# Editing an antibody against a chagasin-domain protein

The target is a proteinase inhibitor I42 chagasin domain-containing protein.

Target sequence: MSFYNDPEIPIKVILGQTFTISLESIPSTGYTWEANYDSTVIELLKPQRFVPNTSAVGGSGLELFDFQTKQHGKTQIKMKMQREWEETPKEVKIFEVHIE

Starting antibody Fv, with heavy and light chains each numbered sequentially: VH: QVQLQQSDAELVKPGASVKISCKASGYIVESLNMHWAKQKPEQGLEWIGYIISDFGLTKYNEKFKGKATLTADKSSSTAYMQLNSLTSEDSAVYFCKRFNFDHWGQGTTLTVSS VL: DIQMTQSPASLSVSVGETVTITCRASENVLGQLAWYQQKQGKSPQLLVYAASNLADGVPSRFSGSGSGTQYSLKINSLQSEDFGSYYCQHSRLDPRTFGGGTRLEIK

Co-folded model of the target and the binder:
């Protein structure tokens, strides 16, 4: 299982493994997710991807963030939802990552 | 093992304010992020809101805006919830709960009586 | 807000029976649903997270299932320590709402 959408669930992975954080988004509102993480411990493999919700009106969908592990240990990925021109996030989700 | 210790039960008069504390002890990682919930006797649970201390972000259930104020003090590893303008409807048990884990405080009983 | 309708509100059963508790969400919660057990006078304890994953230390007689708007908690072969209250909670959107609870009592 490599998809994670609930920050209450620890991400437990092994070194070298990839995993994906999946978050709801409506990009047409100007709000998008941004990942804050320790790049010495994990790496975001590509710019985030957007998968539209085909049953939703108004351009909602999922933003996908693909990560690869680089070191053993514990770290956090802090996901902030904000508009580019705003400093205060609308929403924050904090994922715990345990790399064995 | 992390433990959440809440302040003692409170008996207060209507119109007063109270500040309930939730102290994290044991293994402390880096941030003080806490949910708060209310449970009236023989009723279900209601989510009040949360605080994410690193970003200074608080989020409230609309029902509790103006009633509850959430703060945190990282130096003492303690989260706080202040309840203002108390009425009998605020009599309940209040819980804190840590993000990302099944760690709940033991509950703080608040009784508002005249 | 997403409304969580939990049923039944109470249930009177005997040790050894099998029980199913359900939660219906007013809109899709994308599997972001937890089940809690609460004993009288105690804080809630997590049983199931992400709809179907058992929390550490939870007996295998408990199981969660469901998707979309419909979720269930099943307790096989009830034990005396299983009596108490049960709550579902979604965490898809704020406010995170709880179901109304199910009080499980000994017959």
């Amino acid at each position: 299982m490599s998809f994670y959408n609930d920050p209450e669930i620890p991400i437990k992975v092994i070194l070298g493994q990839t995993f994906t954080i999946s978050l709801e988004s409506i990009p047409s509102t100007g709000y998008t997710w941004e990942a804050n993480y320790d790049s010495t411990v994990i790496e975001l493999l590509k710019p985030q991807r957007f998968v539209p919700n085909t049953s939703a009106v108004g351009g909602s969908g999922l933003e996908l963030f693909d990560f690869q592990t680089k070191q053993h240990g514990k770290t956090q990925i802090k996901m902030k939802m904000q508009r580019e021109w705003e400093e205060t996030p609308k929403e924050v989700k904090i994922f715990e990552v345990h790399i064995e | 093992q992390v433990q959440l210790q809440q302040s003692d039960a409170e008996l207060v008069k209507p119109g007063a304010s109270v500040k309930i504390s939730c102290k994290a002890s044991g293994y402390i990682v880096e941030s003080l992020n806490m949910h708060w919930a209310k449970q009236k006797p023989e009723q279900g649970l209601e989510w009040i809101g949360y605080i994410i201390s690193d970003f200074g972000l608080t989020k409230y259930n609309e029902k509790f805006k103006g009633k509850a104020t959430l703060t945190a003090d990282k130096s003492s590893s303690t989260a706080y919830m202040q309840l203002n303008s108390l009425t009998s409807e605020d009599s309940a048990v209040y819980f804190c709960k840590r993000f990302n884990f099944d760690h709940w405080g033991q509950g703080t009983t608040l009784t508002v009586s005249s | 807000d997403i409304q969580m309708t939990q049923s039944p509100a109470s249930l009177s059963v005997s040790v050894g029976e099998t029980v199913t508790i359900t939660c219906r969400a007013s809109e899709n919660v994308l599997g972001q649903l937890a089940w809690y057990q609460q004993k009288q006078g105690k804080s809630p304890q997590l049983l199931v997270y992400a709809a179907s994953n058992l929390a550490d230390g939870v007996p295998s007689r408990f199981s969660g299932s469901g998707s979309g708007t419909q979720y269930s908690l099943k307790i096989n072969s009830l034990q005396s320590e299983d009596f108490g209250s049960y709550y579902c909670q979604h965490s898809r959107l704020d406010p995170r709402t709880f179901g109304g609870g199910t009080r499980l009592e000994i017959k």

All structures and binding changes here come from computer predictions, not laboratory measurements.

## 1. Heavy D54Y and N100M

Q: Heavy Asp54 in CDR-H2 forms a salt bridge with target Lys78. Heavy Asn100 in CDR-H3 hydrogen-bonds to the backbone of target Pro7 and Ile94, and contacts Glu8 and Glu96. What happens with tyrosine and methionine?

A: The modelled interaction gets much weaker, and no reliable pose emerges. Losing both a charge pair and the amide's hydrogen bonds may be responsible.

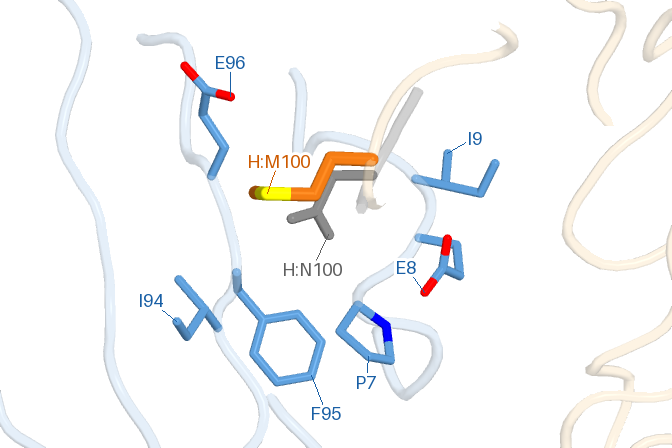
Heavy N100M near target Pro7, Glu8, Ile94 and Glu96, with the old side chain gray, the new orange and the target blue. In every panel, a dashed line is a polar contact in that particular model; the description keeps to bonds found in a majority of the models.

## 2. Light L30D and S91T

Q: Light Leu30 rests against target Glu24, and light Ser91 hydrogen-bonds to target Asp6. How do aspartate and threonine fare?

A: The modelled interaction gets stronger, making this candidate the current lead. Asp30 hydrogen-bonds to target Asn5 and Thr91 packs against target Glu8, although heavy Lys97 loses its salt bridge to Glu8. A polar partner may suit Asn5, but neither edit is tested alone.

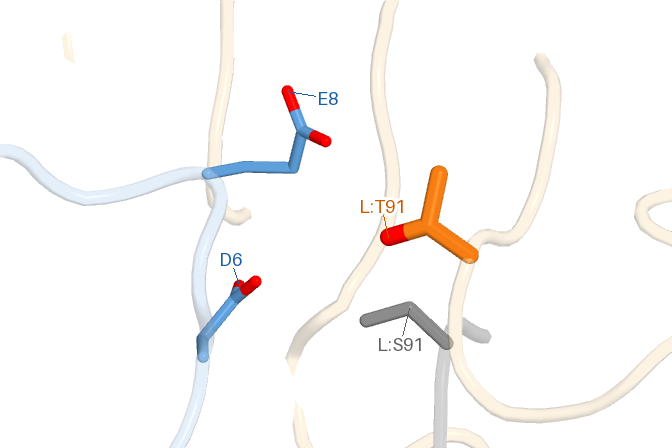
Light S91T with target Asp6 and Glu8.

## 3. Heavy I52V

Q: Heavy Ile52 packs against target Val92. Does removing one carbon matter?

A: Yes, the modelled interaction strengthens, and the edit joins the current lead. Val52 still meets Val92, while heavy Phe99 now reaches target Ile94. The smaller side chain may let neighbouring loops settle closer.

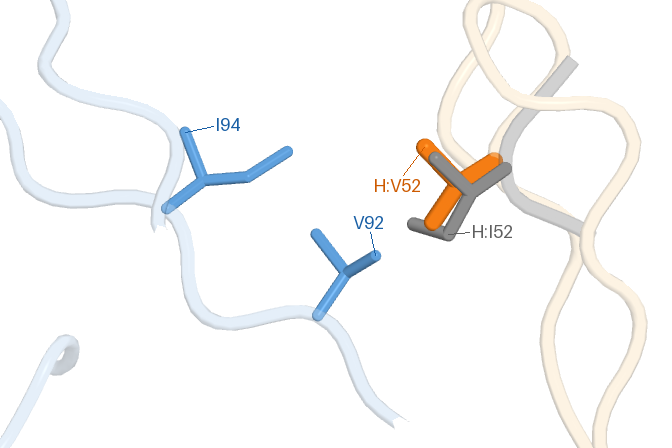
Heavy I52V with target Val92 and Ile94.

## 4. Heavy F55D and F99V, light Q32R and R92H

Q: Heavy Phe55 lies against target Asn36, Lys78, Lys80, Pro89 and Val92, and heavy Phe99 against Ile94. Light Gln32 touches target Asp6, while light Arg92 has no steady partner. What do these replacements bring?

A: A much weaker modelled interaction, without a dependable pose. Aspartate could complement the lysines, but probably cannot replace the ring's broad packing. The other edits may also contribute.

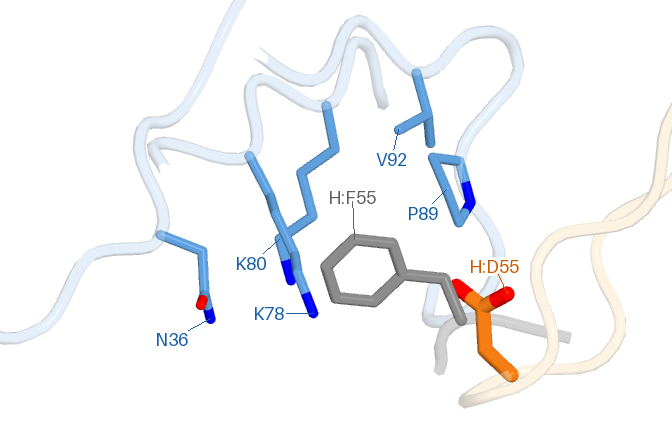
Heavy F55D, overlaid on the earlier pose, near target Lys78, Lys80 and Val92.

## 5. Heavy N33I

Q: Heavy Asn33 in CDR-H1 touches target Ile94. What if it becomes isoleucine too?

A: The modelled interaction weakens sharply. Ile33 keeps that contact, but the pose shifts. Heavy Lys97 regains target Glu8, while heavy Phe55, heavy Asn100 and light Tyr49 lose contact with target Lys78, Ile94 and Pro10, respectively. A bulkier, nonpolar residue may disturb the surrounding fit.

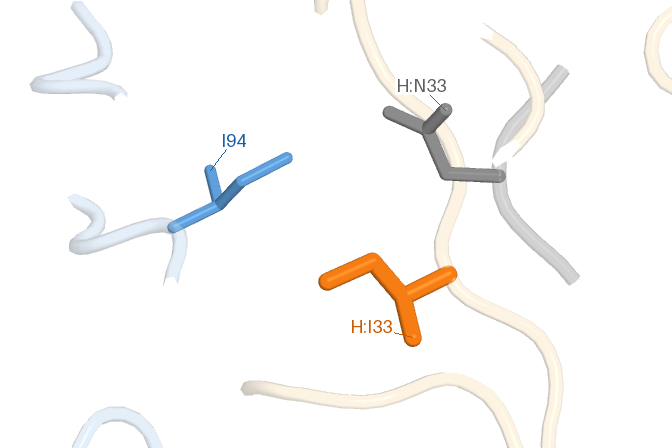
Heavy N33I with target Ile94.

## 6. Heavy V52F, F55V, L57W and K59D

Q: In CDR-H2, Val52, Phe55 and Leu57 all meet target Val92. Leu57 also touches target Glu91, and Lys59 grazes Lys90. What follows from redistributing bulk and reversing a charge?

A: The modelled interaction becomes far weaker, with no trustworthy pose. Large rings at 52 and 57 may crowd Val92, while valine at 55 probably covers too little.

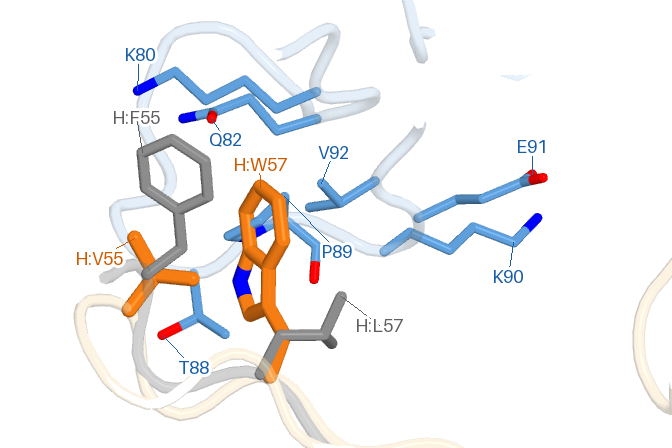
Heavy F55V and L57W, overlaid on the earlier pose, near target Pro89, Glu91 and Val92.

## 7. Heavy F55Y, L57G, N100F and F101W

Q: Heavy Phe55 and Leu57 pack around target Val92. Heavy Asn100 bonds to the target backbone and, like heavy Phe101, touches Glu96. What about three aromatic replacements and a glycine?

A: This candidate's modelled interaction is much weaker, and its pose is uncertain. Glycine removes a packing side chain, and larger rings may overfill CDR-H3.

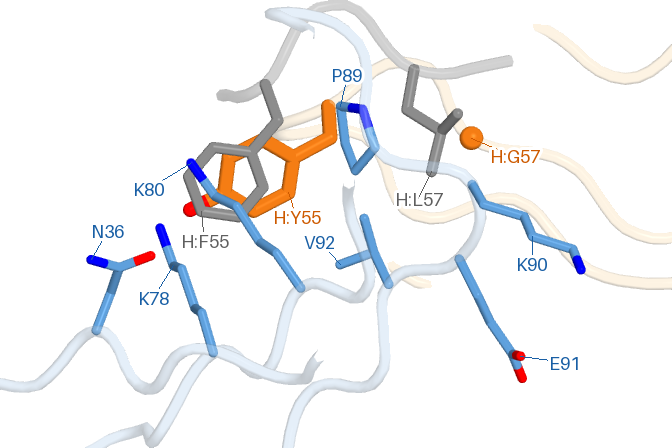
Heavy F55Y and L57G near target Lys80, Glu91 and Val92.

## 8. Heavy N33Y, N100L and F101V, light Y49R

Q: Heavy Asn33, Asn100 and Phe101 contact the target strand bearing Ile94 and Glu96. Light framework residue Tyr49 covers target Ile9 and Pro10. How does this combination perform?

A: The modelled interaction weakens greatly, leaving no credible pose. Enlarging position 33 is one suspect, given candidate 5, but two packing rings also disappear.

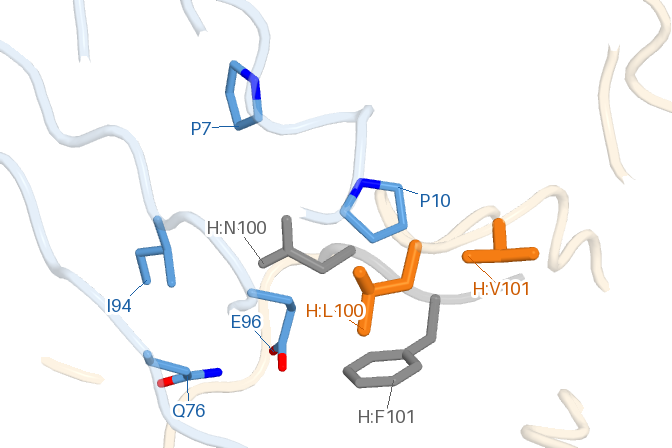
Heavy N100L and F101V near target Pro7, Pro10, Ile94 and Glu96.

## 9. Heavy D54T, F55H and G56V, light R96L

Q: Heavy Asp54 and light Arg96 form salt bridges with target Lys78 and Glu8, respectively. Heavy Phe55 packs around target Val92, and heavy Gly56 brushes Thr88. What results from replacing all four?

A: The modelled interaction is far weaker and the pose unresolved. Removing charge pairs from two separate parts of the interface is a plausible cause.

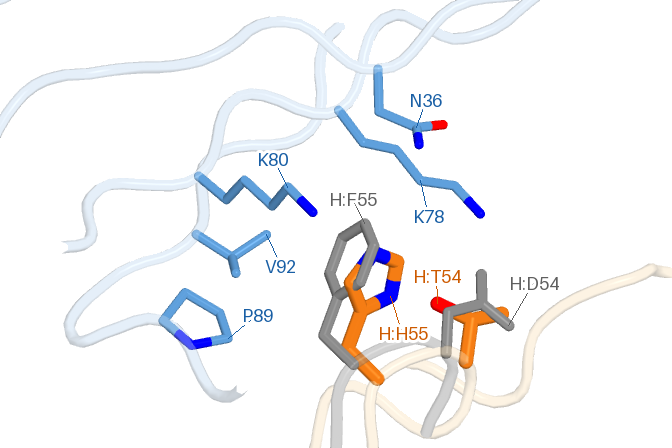
Heavy F55H and D54T, overlaid on the earlier pose, near target Lys78, Lys80 and Val92.

## 10. Heavy L32Y, D54E, F99E and N100L

Q: Heavy Leu32 has no steady partner, and heavy Asp54 pairs with target Lys78. Heavy Phe99 and Asn100 touch target Ile94, with Asn100 also bonding to the target backbone. Where do these edits take the design?

A: The modelled interaction gets much stronger, and this candidate becomes the current lead. In a shifted pose, Tyr32 hydrogen-bonds to target Glu96 and Glu54 keeps the salt bridge. Leu100 packs against target Glu8, Pro10 and Glu96, bonding to Glu8 through its backbone. Glu99 touches target Pro7 and Glu8 despite sharing the latter's charge, which a restored heavy Lys97 salt bridge may offset.

No single edit can take the credit. N100L also appeared in candidate 8, so its company evidently matters.

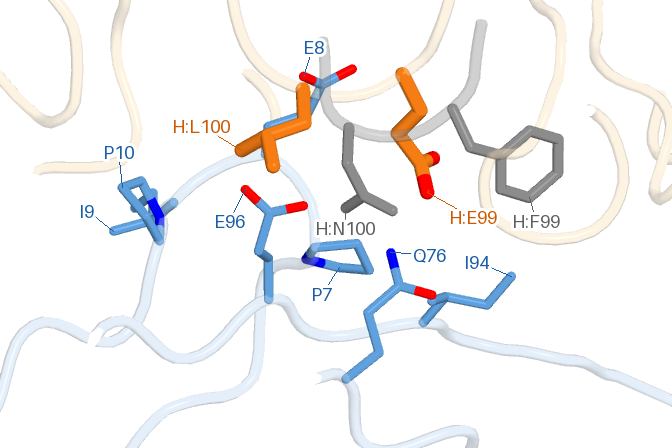
Heavy N100L and F99E near target Pro7, Glu8, Pro10 and Glu96.

## 11. Heavy H35N, L57N and F101H, light Y49M

Q: Heavy His35 grazes target Glu8, Leu57 lies against Lys90 and Glu91, and Phe101 against Pro10 and His98. Light Tyr49 covers target Pro10 and hydrogen-bonds to Lys12. What does this set do?

A: It makes the modelled interaction much weaker. Asn57 bonds to the target backbone and His101 to target Glu96, but Asn35 has no steady contact and Met49 loses target Lys12. The new hydrogen bonds apparently cannot repay the lost contacts.

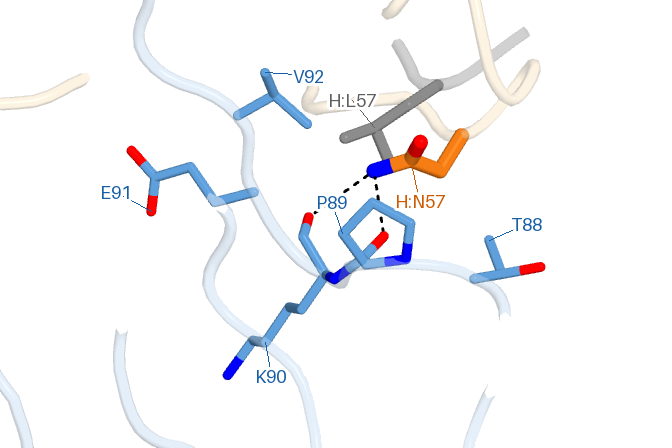
Heavy L57N near target Pro89, Lys90 and Glu91.

## 12. Heavy S31T, Y32F and E99D, light Q32I

Q: Heavy Ser31 bonds through its backbone to target Gln76, and heavy Glu99 touches Pro7 and Glu8. Heavy Tyr32 and light Gln32 hydrogen-bond to target Glu96 and Asp6, respectively. Do these mostly conservative edits matter?

A: The modelled interaction weakens markedly. Thr31 keeps its bond, but Phe32 and Ile32 cannot donate side-chain hydrogen bonds. Asp99 loses packing while staying near the negative Glu8. These losses probably add up.

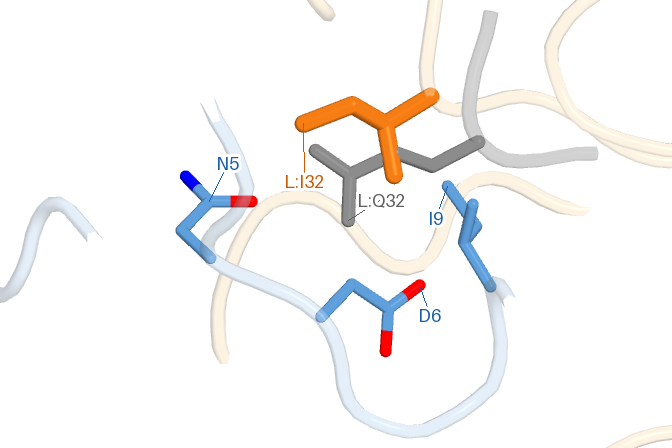
Light Q32I with target Asn5, Asp6 and Ile9.

## 13. Light Y49F and R96L

Q: Light Tyr49 hydrogen-bonds to target Lys12, and light Arg96 pairs with target Glu8. How do nonpolar substitutes compare?

A: They give a much weaker modelled interaction. Phe49 still covers target Pro10 but loses the bond, and Leu96 has no steady partner. At least one of these polar links seems important.

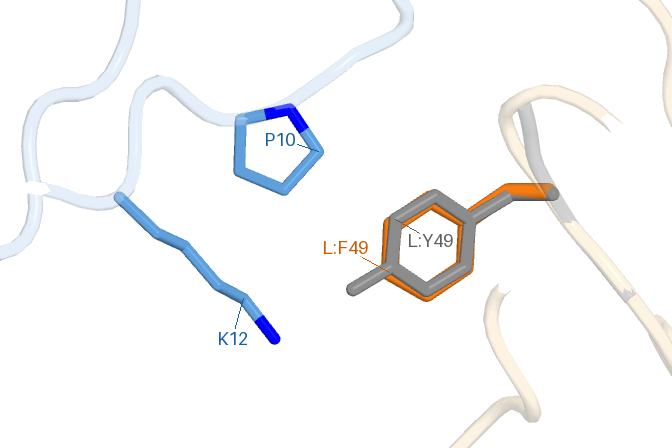
Light Y49F with target Pro10 and Lys12.

## 14. Heavy N33L and light Q32Y

Q: Heavy Asn33 only skims target Val92 and Ile94, while light Gln32 hydrogen-bonds to target Asp6. What do larger residues do?

A: The modelled interaction gets far weaker. Leu33 packs against Ile94, and light Tyr32 bonds to target Asn5 and touches Asp6 and Ile9. However, light Tyr49 loses its bond to target Lys12, suggesting that extra bulk displaces existing contacts.

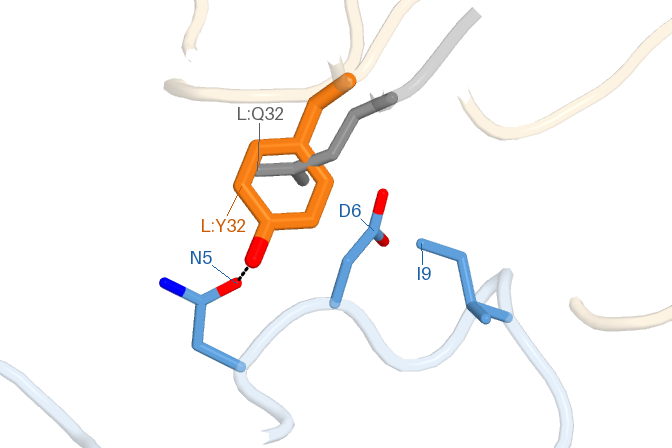
Light Q32Y with target Asn5, Asp6 and Ile9.

## 15. Heavy E54H and E99K

Q: Heavy Glu54 pairs with target Lys78, whereas heavy Glu99 sits beside the like-charged target Glu8. What happens when both acids go?

A: The modelled interaction is greatly weakened, with no reliable pose. Lysine looks complementary to Glu8, but might repel heavy Lys97 and light Arg96, which already pair with it. Histidine also probably forfeits the Lys78 salt bridge.

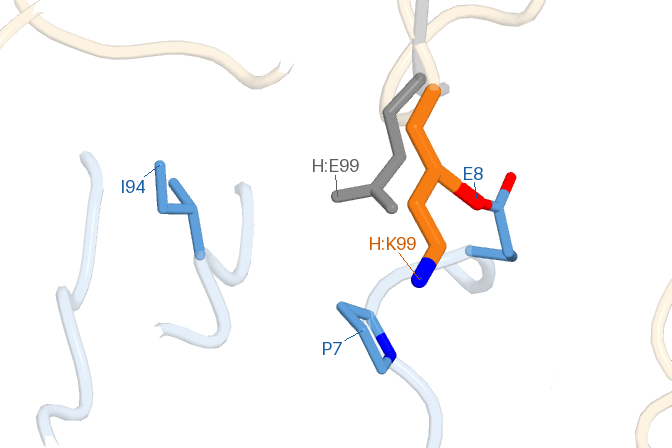
Heavy E99K near target Pro7, Glu8 and Ile94.

## 16. Heavy Y32I and light Y49F

Q: Heavy Tyr32 and light Tyr49 hydrogen-bond to target Glu96 and Lys12, respectively. What is the effect of replacing both?

A: A far weaker modelled interaction results, and the pose is indeterminate. Neither replacement has a hydroxyl, which, with candidates 12 and 13, suggests that one or both bonds matter.

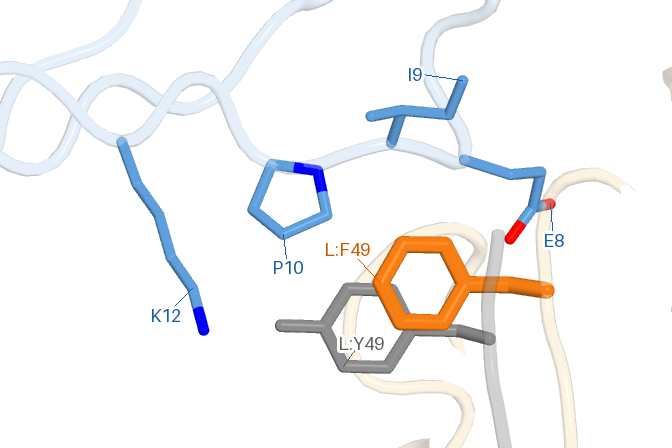
Light Y49F near target Ile9, Pro10 and Lys12.

## 17. Heavy E30S

Q: Heavy Glu30 in CDR-H1 lies just within reach of target Lys78 and Ile94. What changes with serine?

A: The modelled interaction stays about the same, so the current lead remains. Ser30 is equally peripheral, which probably explains the indifference.

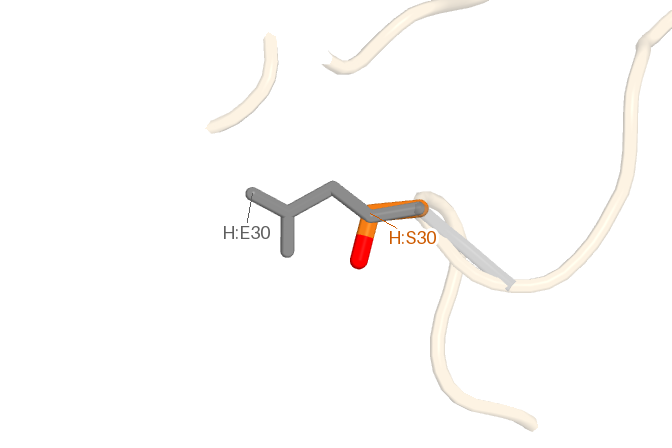
Heavy E30S, with no target residue close enough to be drawn.

## What this target wants

Candidate 10 is the best overall, with a confidently predicted interface and a much stronger modelled interaction than the start. It carries light L30D and S91T, and heavy L32Y, I52V, D54E, F99E and N100L.

Final sequence: VH: QVQLQQSDAELVKPGASVKISCKASGYIVESYNMHWAKQKPEQGLEWIGYIVSEFGLTKYNEKFKGKATLTADKSSSTAYMQLNSLTSEDSAVYFCKRELFDHWGQGTTLTVSS VL: DIQMTQSPASLSVSVGETVTITCRASENVDGQLAWYQQKQGKSPQLLVYAASNLADGVPSRFSGSGSGTQYSLKINSLQSEDFGSYYCQHTRLDPRTFGGGTRLEIK

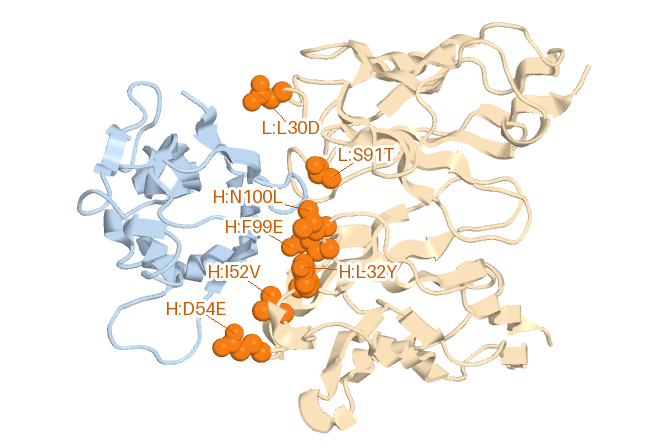
The final complex, with the target pale blue, the binder pale orange and changed side chains as orange spheres.

The predictions favor complementary charges: an acid at heavy 54 for target Lys78, and heavy Lys97 and light Arg96 for target Glu8. They also favor hydrogen bonds from heavy Tyr32 to target Glu96, light Tyr49 to target Lys12, and light Gln32 and Thr91 to target Asp6.

The preferred packing uses compact heavy Val52, aromatic Phe55 and aliphatic Leu57 along target Pro89 to Val92, with heavy Leu100 and Phe101 against target Pro10. Most of these preferences are inferred from combined edits.

The predictions argue against bulky hydrophobic residues at heavy 33, stripping the tyrosine hydroxyls, and giving up salt bridges or broad packing for a contact that merely looks attractive on its own.